Engineer: The target is a DprA winged helix domain-containing protein from Hydrogenophaga, and the binder, a nanobody, covers a mostly helical surface with a loop running through it. Residues are numbered sequentially along each chain, not by an antibody scheme.
Target sequence: MLYTKTPQAWSTLPHPDVLGREAHTVILMANGRRSLRELSLLIGSDVTDLAFELCESGYLQPAAPAAQEQLLNE
Starting nanobody: QVQLVESGGGLVQAGGSLRLSCAASGSISSIGIVGWYRQAPGKQREVVATSNRLGDTNYADSVKGRFTISRDNDKNTVDLQMNNLKPEDTADYYCRAWEPGDGFRGTYYWGQGTQVTVSS

Co-folded model of the target and the binder:
Amino acid sequence: MLYTKTPQAWSTLPHPDVLGREAHTVILMANGRRSLRELSLLIGSDVTDLAFELCESGYLQPAAPAAQEQLLNE
Amino acid sequence: QVQLVESGGGLVQAGGSLRLSCAASGSISSIGIVGWYRQAPGKQREVVATSNRLGDTNYADSVKGRFTISRDNDKNTVDLQMNNLKPEDTADYYCRAWEPGDGFRGTYYWGQGTQVTVSS
Repeated sequence: MLYTKTPQAWSTLPHPDVLGREAHTVILMANGRRSLRELSLLIGSDVTDLAFELCESGYLQPAAPAAQEQLLNE
Repeated sequence: QVQLVESGGGLVQAGGSLRLSCAASGSISSIGIVGWYRQAPGKQREVVATSNRLGDTNYADSVKGRFTISRDNDKNTVDLQMNNLKPEDTADYYCRAWEPGDGFRGTYYWGQGTQVTVSS
């Protein structure tokens, strides 16, 4: 599953103190092209649980199927 | 650390209104995200509404236009005004807060919950 930002997440990006460093970094790197495994590798820790929390809180969402197919073909 | 206590639940007839409050033991200004979640019997917990300290809000489609989340810095509470209640709004309602903290990691806190029952 690939994740992208919600509109609420976009409003928080200029303000890293709102969510704290770890959450802000996960949101920043969730661009619709990265799996949870890739995010964890890039961040240097397992962020699977945090990503699910951010989905529940309305900051992350699954990338649209068409966007995922487009990225895979490129 | 933050402790969260919900209040304002109860029994109400369909079409009625309730206001839930979530009182924080610490300063609400330290909370980055606050939200109301609900769980009906036999169902998965779901997000109802969230707010961040920048004033952004997010609502589940099923409550949009009927529920309003607000932060009250003077009372140190996060409130959920619920209008035009329906029987399907019957659930345990939970307050949840994300506190970013001083370091790299933040922390989520849950309240104990308050019961809302909407009779037809």
What does the nanobody touch there?

Analyst: The middle of the surface is greasy: the target's Val18, Leu19, Ala23 and Leu50. Around it lie charged residues, Asp17, Glu22, Glu53 and Glu56, and polar ones, Ser11, Ser57 and Tyr59. In the nanobody, Ile33 and Leu54 cover nonpolar ground, Trp98 sits over Leu19, Ala23 and Leu50, and Arg53, Arg96 and Arg105 pair with the acids. All of this is computed: the structures are predicted, and "better" or "worse" rests on how the predicted interfaces score, not on any measurement.

Engineer: The first mutant is G32R+I33T+R105S+Y108A. Gly32 hardly meets the target, Ile33 packs against Leu19, Ser57 and Tyr59, Arg105 forms a salt bridge with Glu22, and Tyr108 lies on Glu53 and hydrogen-bonds to Ser57. Briefly: what happens to predicted binding?

Analyst: It is impaired, so the starting design stays the current lead. The model finds no reliable placement for the four new side chains. Together the mutations remove a positive partner for Glu22 and much nonpolar surface, which probably hurts, but the share of each is unknown.

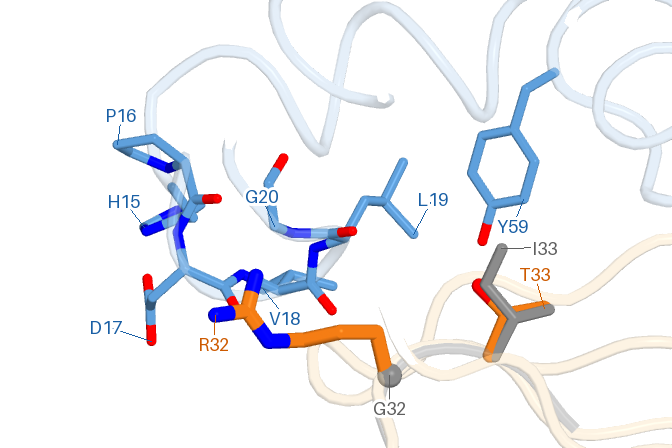
Close-up of G32R and I33T, with the mutant laid onto the earlier design's pose: old side chains gray, new ones orange, and target residues His15, Pro16, Asp17, Val18, Leu19, Gly20 and Tyr59 blue. In every panel, a dashed line is a polar contact in that particular model; the description keeps to bonds found in a majority of the models.

Engineer: Next is T50V+P100E+Y108W. Thr50 hydrogen-bonds to the backbone of Ser57, Pro100 rests on Val18 and Leu19, and Tyr108 has the contacts just described. Is binding impaired by this trio?

Analyst: Yes, impaired, according to the prediction, and the lead is unchanged. Again the new side chains have no dependable position. One likely cost is the glutamate, which puts a negative charge beside nonpolar Val18 and Leu19 with Asp17 nearby. The other two mutations may matter as well.

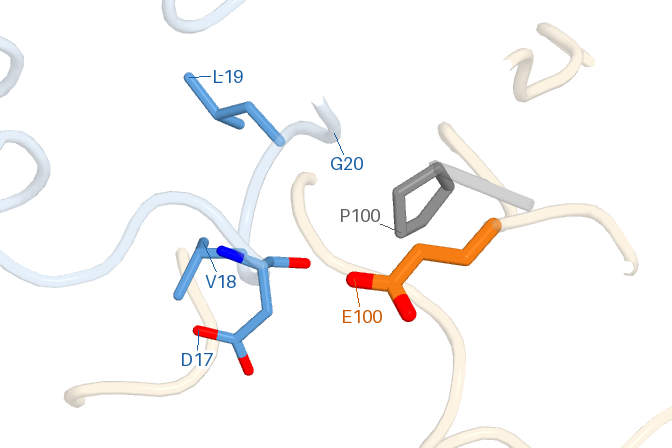
Close-up of P100E, with the mutant laid onto the earlier design's pose, beside target residues Asp17, Val18, Leu19 and Gly20.

Engineer: Evaluate I33T+N58R+F104E+Y108L: better binder, worse binder, or equivalent? Asn58 only grazes Gln8 and Gly58, while Phe104 packs on Arg21 and Glu22 and shares a backbone-to-backbone hydrogen bond with Glu22.

Analyst: Equivalent, as modelled, so it is not carried forward. Thr33 keeps Tyr59 and hydrogen-bonds to it, but gives up Leu19 and Ser57. Arg58 reaches Gly58, Leu108 stays on Glu53, and Glu104 is left with only loose contact. Elsewhere, Arg96 gains a hydrogen bond to Ser57 and Arg105 one to the backbone of Asp46. Those gains may offset the losses.

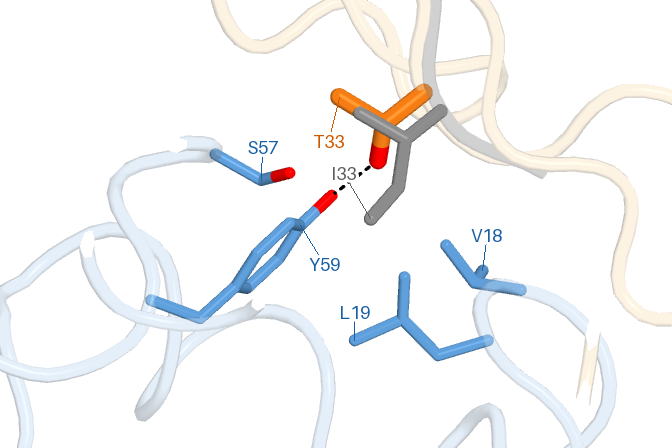
Close-up of I33T beside target residues Val18, Leu19, Ser57 and Tyr59.

Engineer: Now G106E alone. Gly106 sits near the target's Glu22 without really engaging it. Is this mutant expected to keep, gain or lose binding?

Analyst: It is likely to keep it, and the lead stands. Glu106 brings a negative charge close to Glu22, which should be unfavorable, and Phe104 loses its packing on Arg21 and its backbone hydrogen bond with Glu22. Trp98, however, now also packs on Glu53 and on the target's Leu54, which perhaps makes up the difference.

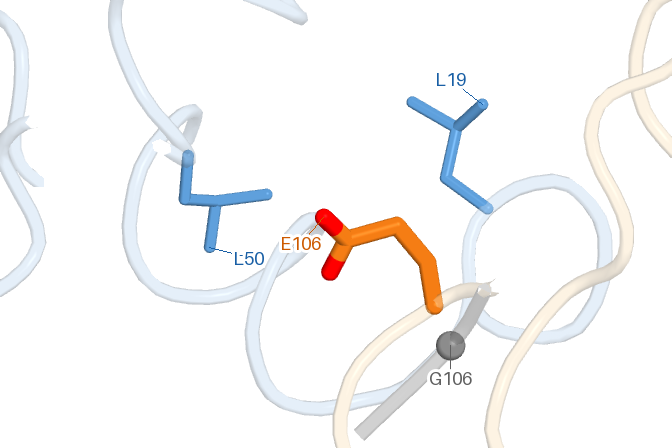
Close-up of G106E beside target residues Leu19 and Leu50.

Engineer: R53G, then. Arg53 has a salt bridge with Asp17, a hydrogen bond to that residue's backbone, and packing on Val18. Briefly, what is the effect on predicted binding?

Analyst: No real effect, and the lead is kept. Gly53 has no side chain to replace any of those contacts, and its own placement is uncertain. The contacts don't explain why so little is lost. A salt bridge seen in a model is evidently no guarantee that the score depends on it.

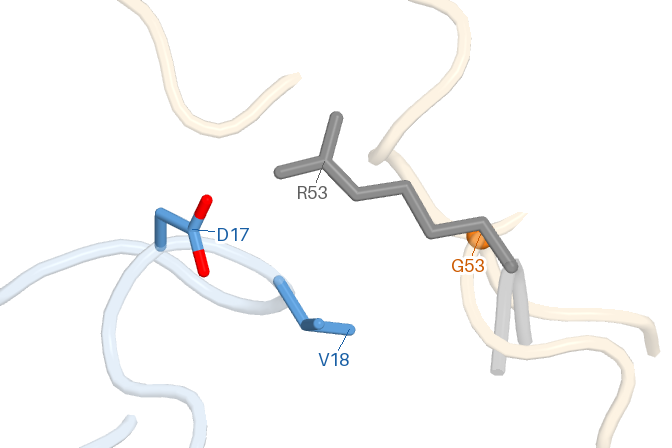
Close-up of R53G beside target residues Asp17 and Val18.

Engineer: L54I is a subtle one: the same atoms, branched differently. Leu54 packs on Thr12, His15 and Val18. Is binding impaired?

Analyst: Not at all; it is predicted to improve, and L54I becomes the current lead. Ile54 holds Thr12 and His15 and picks up Ser11 in place of Val18, while Pro100 now reaches Asp17. The side chain is as greasy as before, so its changed shape probably accounts for the shift.

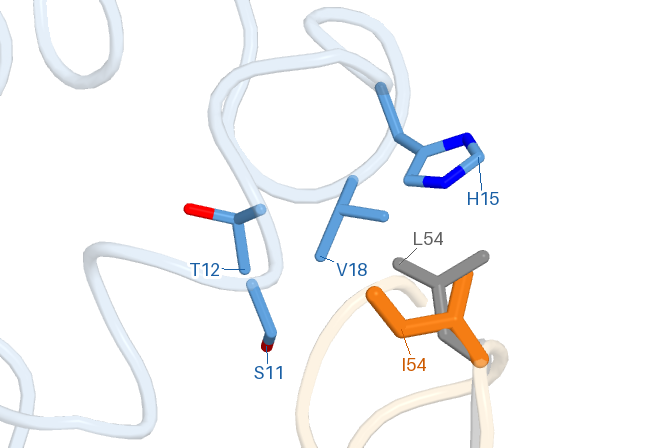
Close-up of L54I beside target residues Ser11, Thr12, His15 and Val18.

Engineer: Back to position 106 with G106F. In this lead Gly106 has no steady contact with the target. Better binder, worse binder, or equivalent?

Analyst: Worse binder, by the prediction, so the lead holds. Phe106 has no settled position. A large greasy side chain without a partner is a plausible liability here; glutamate, also much larger than glycine, was tolerated, so size alone is not a sufficient explanation.

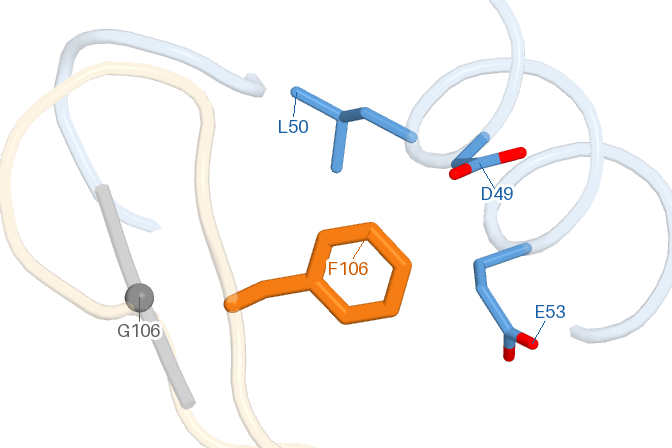
Close-up of G106F beside target residues Asp49, Leu50 and Glu53.

Engineer: N52D swaps an amide for an acid. Asn52 hydrogen-bonds to the target's Tyr59. Should this mutant keep, gain or lose binding?

Analyst: It is likely to gain binding, and it becomes the current lead. Asp52 hydrogen-bonds to both Gln8 and Tyr59, and Asn58 gains a hydrogen bond to the backbone of Glu56. The price is Tyr37's packing on Glu56 and Arg96's salt bridge with it. The negative charge probably strengthens the polar contacts at position 52.

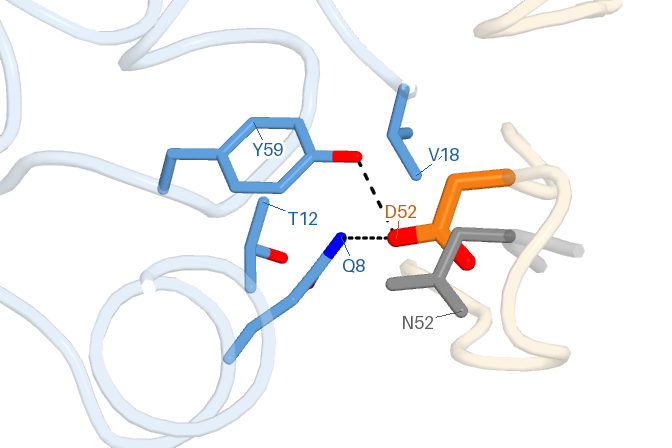
Close-up of N52D beside target residues Gln8, Thr12, Val18 and Tyr59.

Engineer: Four at once: G32P+I33L+I54L+D56L. Gly32 just brushes Val18, Ile33 packs on Leu19 and Tyr59, Ile54 on Thr12, His15 and Val18, and Asp56 lies on Gln8 and hydrogen-bonds to Ser11. Briefly, and predicted binding?

Analyst: Improved, so all four are carried forward, including the return to leucine at 54. Leu33 adds Ser57 to its contacts, Leu54 gives up Thr12, and Leu56 keeps Gln8 but drops the hydrogen bond to Ser11. Phe104 gains Val26. More nonpolar surface may help overall, but no single mutation can be credited.

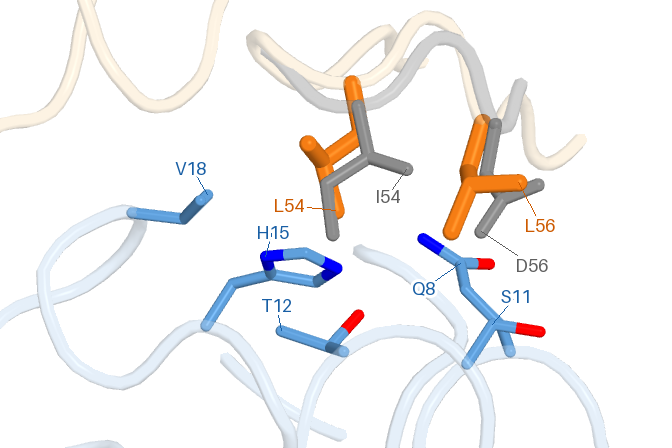
Close-up of I54L and D56L beside target residues Gln8, Ser11, Thr12, His15 and Val18.

Engineer: D52Y+W98Y+G103A+F104K comes next. Asp52 hydrogen-bonds to Tyr59 and packs on it. Trp98 covers Leu19, Leu50 and Glu53, Gly103 is close to Glu22, and Phe104 sits among Glu22, Val26, Ile43, Ser45, Leu50 and the target's Val47. Is binding impaired?

Analyst: Yes, and severely, in the prediction. The lead is retained, and none of the new side chains can be placed with confidence. Lysine puts a charge where phenylalanine fills a largely greasy pocket, a probable contributor, though the four mutations cannot be separated here.

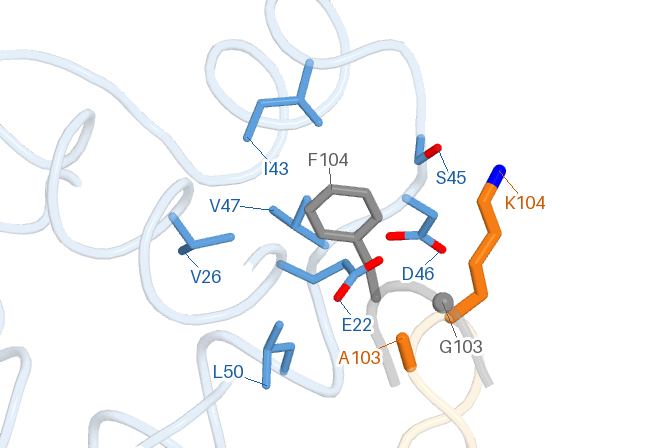
Close-up of G103A and F104K, with the mutant laid onto the earlier design's pose, beside target residues Glu22, Val26, Ile43, Ser45, Asp46, Val47 and Leu50.

Engineer: Evaluate R96S. Arg96 forms a salt bridge with Glu53.

Analyst: A far worse binder, as computed, so Arg96 stays in the lead. Ser96 has no clear placement. Serine is short and uncharged, so it cannot replace the salt bridge, and that is the likely reason. This is a single mutation, so the loss belongs to position 96.

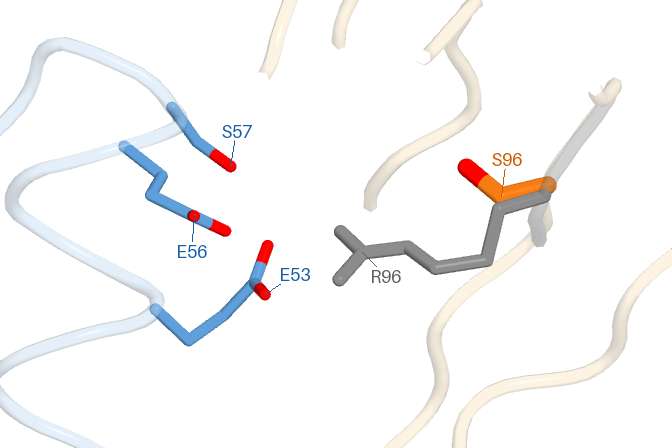
Close-up of R96S, with the mutant laid onto the earlier design's pose, beside target residues Glu53, Glu56 and Ser57.

Engineer: What about D52L? Asp52 still hydrogen-bonds to Tyr59 and packs on it. Is the mutant expected to keep, gain or lose binding?

Analyst: It is likely to lose much of it, and the lead keeps Asp52. The model cannot settle Leu52. A leucine side chain can neither hydrogen-bond to Tyr59 nor carry a charge, which fits the large predicted drop.

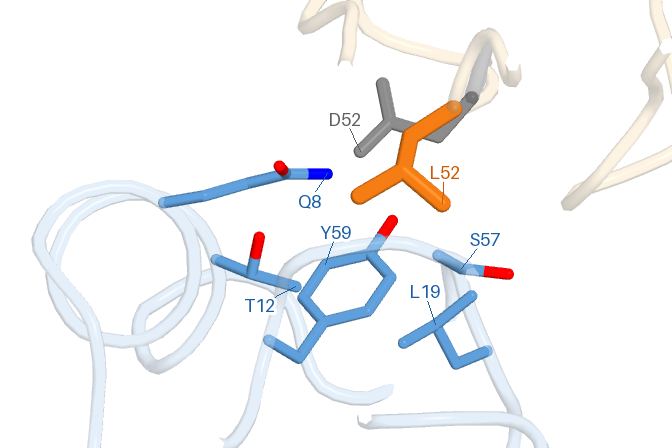
Close-up of D52L, with the mutant laid onto the earlier design's pose, beside target residues Gln8, Thr12, Leu19, Ser57 and Tyr59.

Engineer: L56F, briefly? Leu56 packs on Gln8.

Analyst: Impaired, by the prediction, and Leu56 remains in the lead. On paper the contacts look richer: Phe56 covers Gln8 and Ser11, Asp52 regains a hydrogen bond to Gln8, and Leu54 touches Thr12. They do not explain the result.

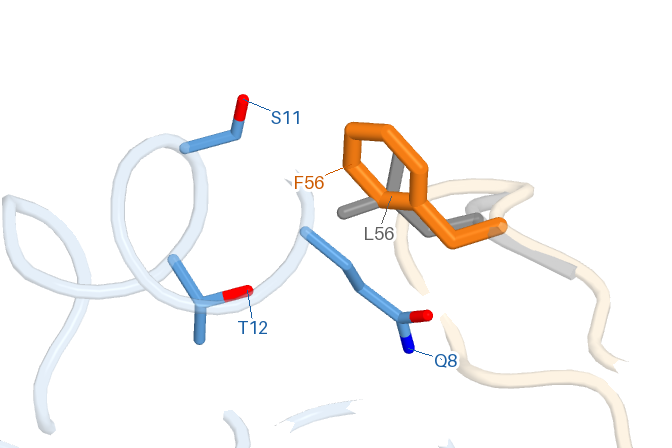
Close-up of L56F beside target residues Gln8, Ser11 and Thr12.

Engineer: F104N now tests that greasy pocket by itself, with Phe104 still among Glu22, Val26, Ile43, Ser45, Val47 and Leu50. Is binding impaired?

Analyst: Yes, the model expects weaker binding, so the lead keeps Phe104. Asn104 merely grazes Glu22. Tyr108 gains a hydrogen bond to Glu53, but Leu33 loses Leu19 and Arg53 loses Val18. A small polar side chain is probably a poor substitute for an aromatic one against these nonpolar residues.

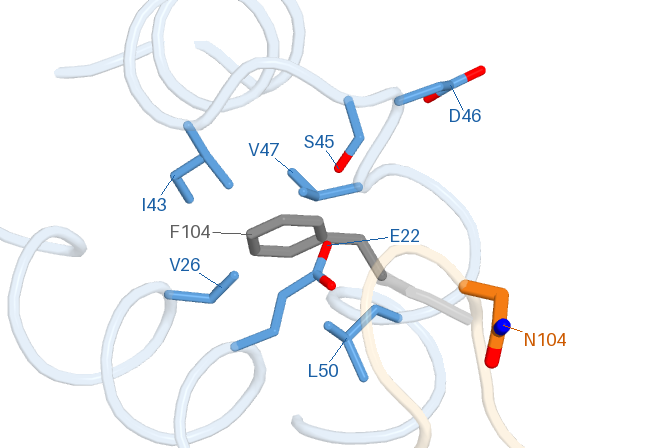
Close-up of F104N beside target residues Glu22, Val26, Ile43, Ser45, Asp46, Val47 and Leu50.

Engineer: P32W+L56W+F104W introduces three tryptophans. Pro32 only skims Val18 and Leu19, Leu56 packs on Gln8, and Phe104 is as just described. Better, worse, or equivalent?

Analyst: A better binder, by prediction, and the new current lead. Trp32 packs on Thr12, His15, Val18 and Leu19 and hydrogen-bonds to Tyr59. Trp56 covers Pro7, Gln8 and Ser11, with a hydrogen bond to Ser11. Trp104 keeps Glu22 and Ile43, adds Arg21, and shares backbone hydrogen bonds with Arg21 and Glu22. Arg53 loses its backbone hydrogen bond to Asp17. Broad aromatic surface that can also hydrogen-bond probably helps, though the three arrive together.

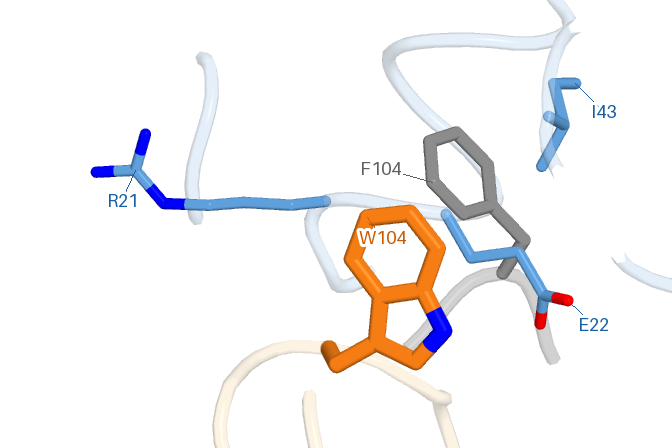
Close-up of F104W, with the old binder laid onto the new pose, beside target residues Arg21, Glu22 and Ile43.

Engineer: D52S returns to position 52, where Asp52 now hydrogen-bonds to both Gln8 and Tyr59. Keep, gain or lose?

Analyst: Likely to lose binding, and by a wide margin, so the lead is unchanged. Ser52 has no trustworthy position. Serine can hydrogen-bond, but it is shorter and uncharged, so polarity alone seems insufficient here.

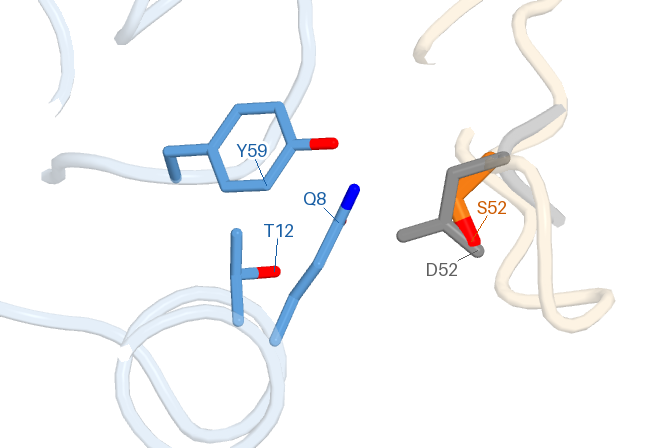
Close-up of D52S, with the mutant laid onto the earlier design's pose, beside target residues Gln8, Thr12 and Tyr59.

Engineer: And W56L, which takes one of the tryptophans back to leucine? Trp56 packs on Pro7, Gln8 and Ser11 and hydrogen-bonds to Ser11. Briefly, the effect on predicted binding?

Analyst: Strongly impaired, so Trp56 stays. Leu56 holds only Gln8. Trp32 also loses His15 and its hydrogen bond to Tyr59, and the nanobody's Val47 comes off Glu56. Leucine is smaller and cannot hydrogen-bond, which probably explains much of the loss.

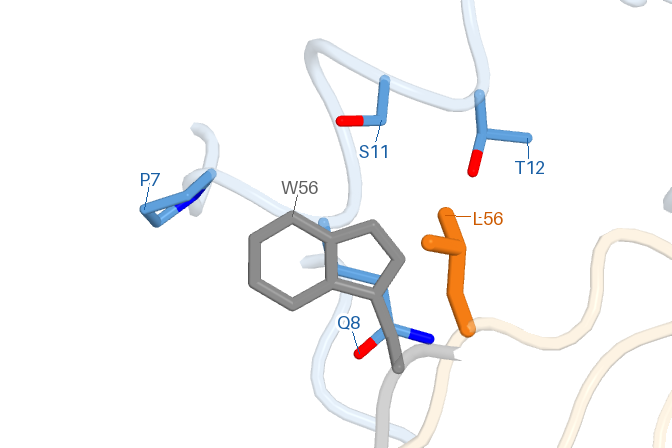
Close-up of W56L beside target residues Pro7, Gln8, Ser11 and Thr12.

Engineer: Which design stands at the end?

Analyst: The mutant that brought in the three tryptophans is the overall best, with a confident predicted interface and a far better ranking than the start.
Final nanobody: QVQLVESGGGLVQAGGSLRLSCAASGSISSIWLVGWYRQAPGKQREVVATSDRLGWTNYADSVKGRFTISRDNDKNTVDLQMNNLKPEDTADYYCRAWEPGDGWRGTYYWGQGTQVTVSS

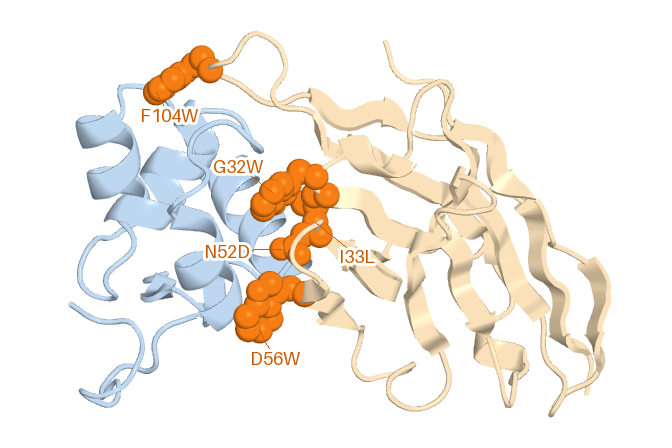
The whole final complex, target pale blue and binder pale orange, with the side chains that differ from the start shown as orange spheres.

Engineer: What does this target want from a binder?

Analyst: The predictions favor three anchors most clearly, because single mutations test them. Position 52 wants aspartate for Gln8 and Tyr59: asparagine ranks lower, and leucine and serine far lower. Position 96 wants arginine for Glu53. Position 56 wants tryptophan over Pro7, Gln8 and Ser11 in the final setting, although phenylalanine did worse than leucine there before the other tryptophans arrived.

Position 104 favors a large aromatic side chain against Glu22 and Ile43. Asparagine is worse on its own; lysine appears only in a failing group, and glutamate in one that merely ties. Trp32 looks useful over Val18 and Leu19 but is never tested alone. Leucine at 33 and 54 suits the greasy center, though isoleucine also serves at 54. Trp98 spans Leu19 to Glu53 in the final model, and its one replacement, tyrosine, comes in a failing group.

Things to avoid are short or uncharged replacements at 52 and 96, and phenylalanine at 106. Position 53 is more forgiving: glycine cost nothing noticeable in the starting design, despite the lost salt bridge. So contacts are best treated as clues, and each promising mutation is worth testing alone.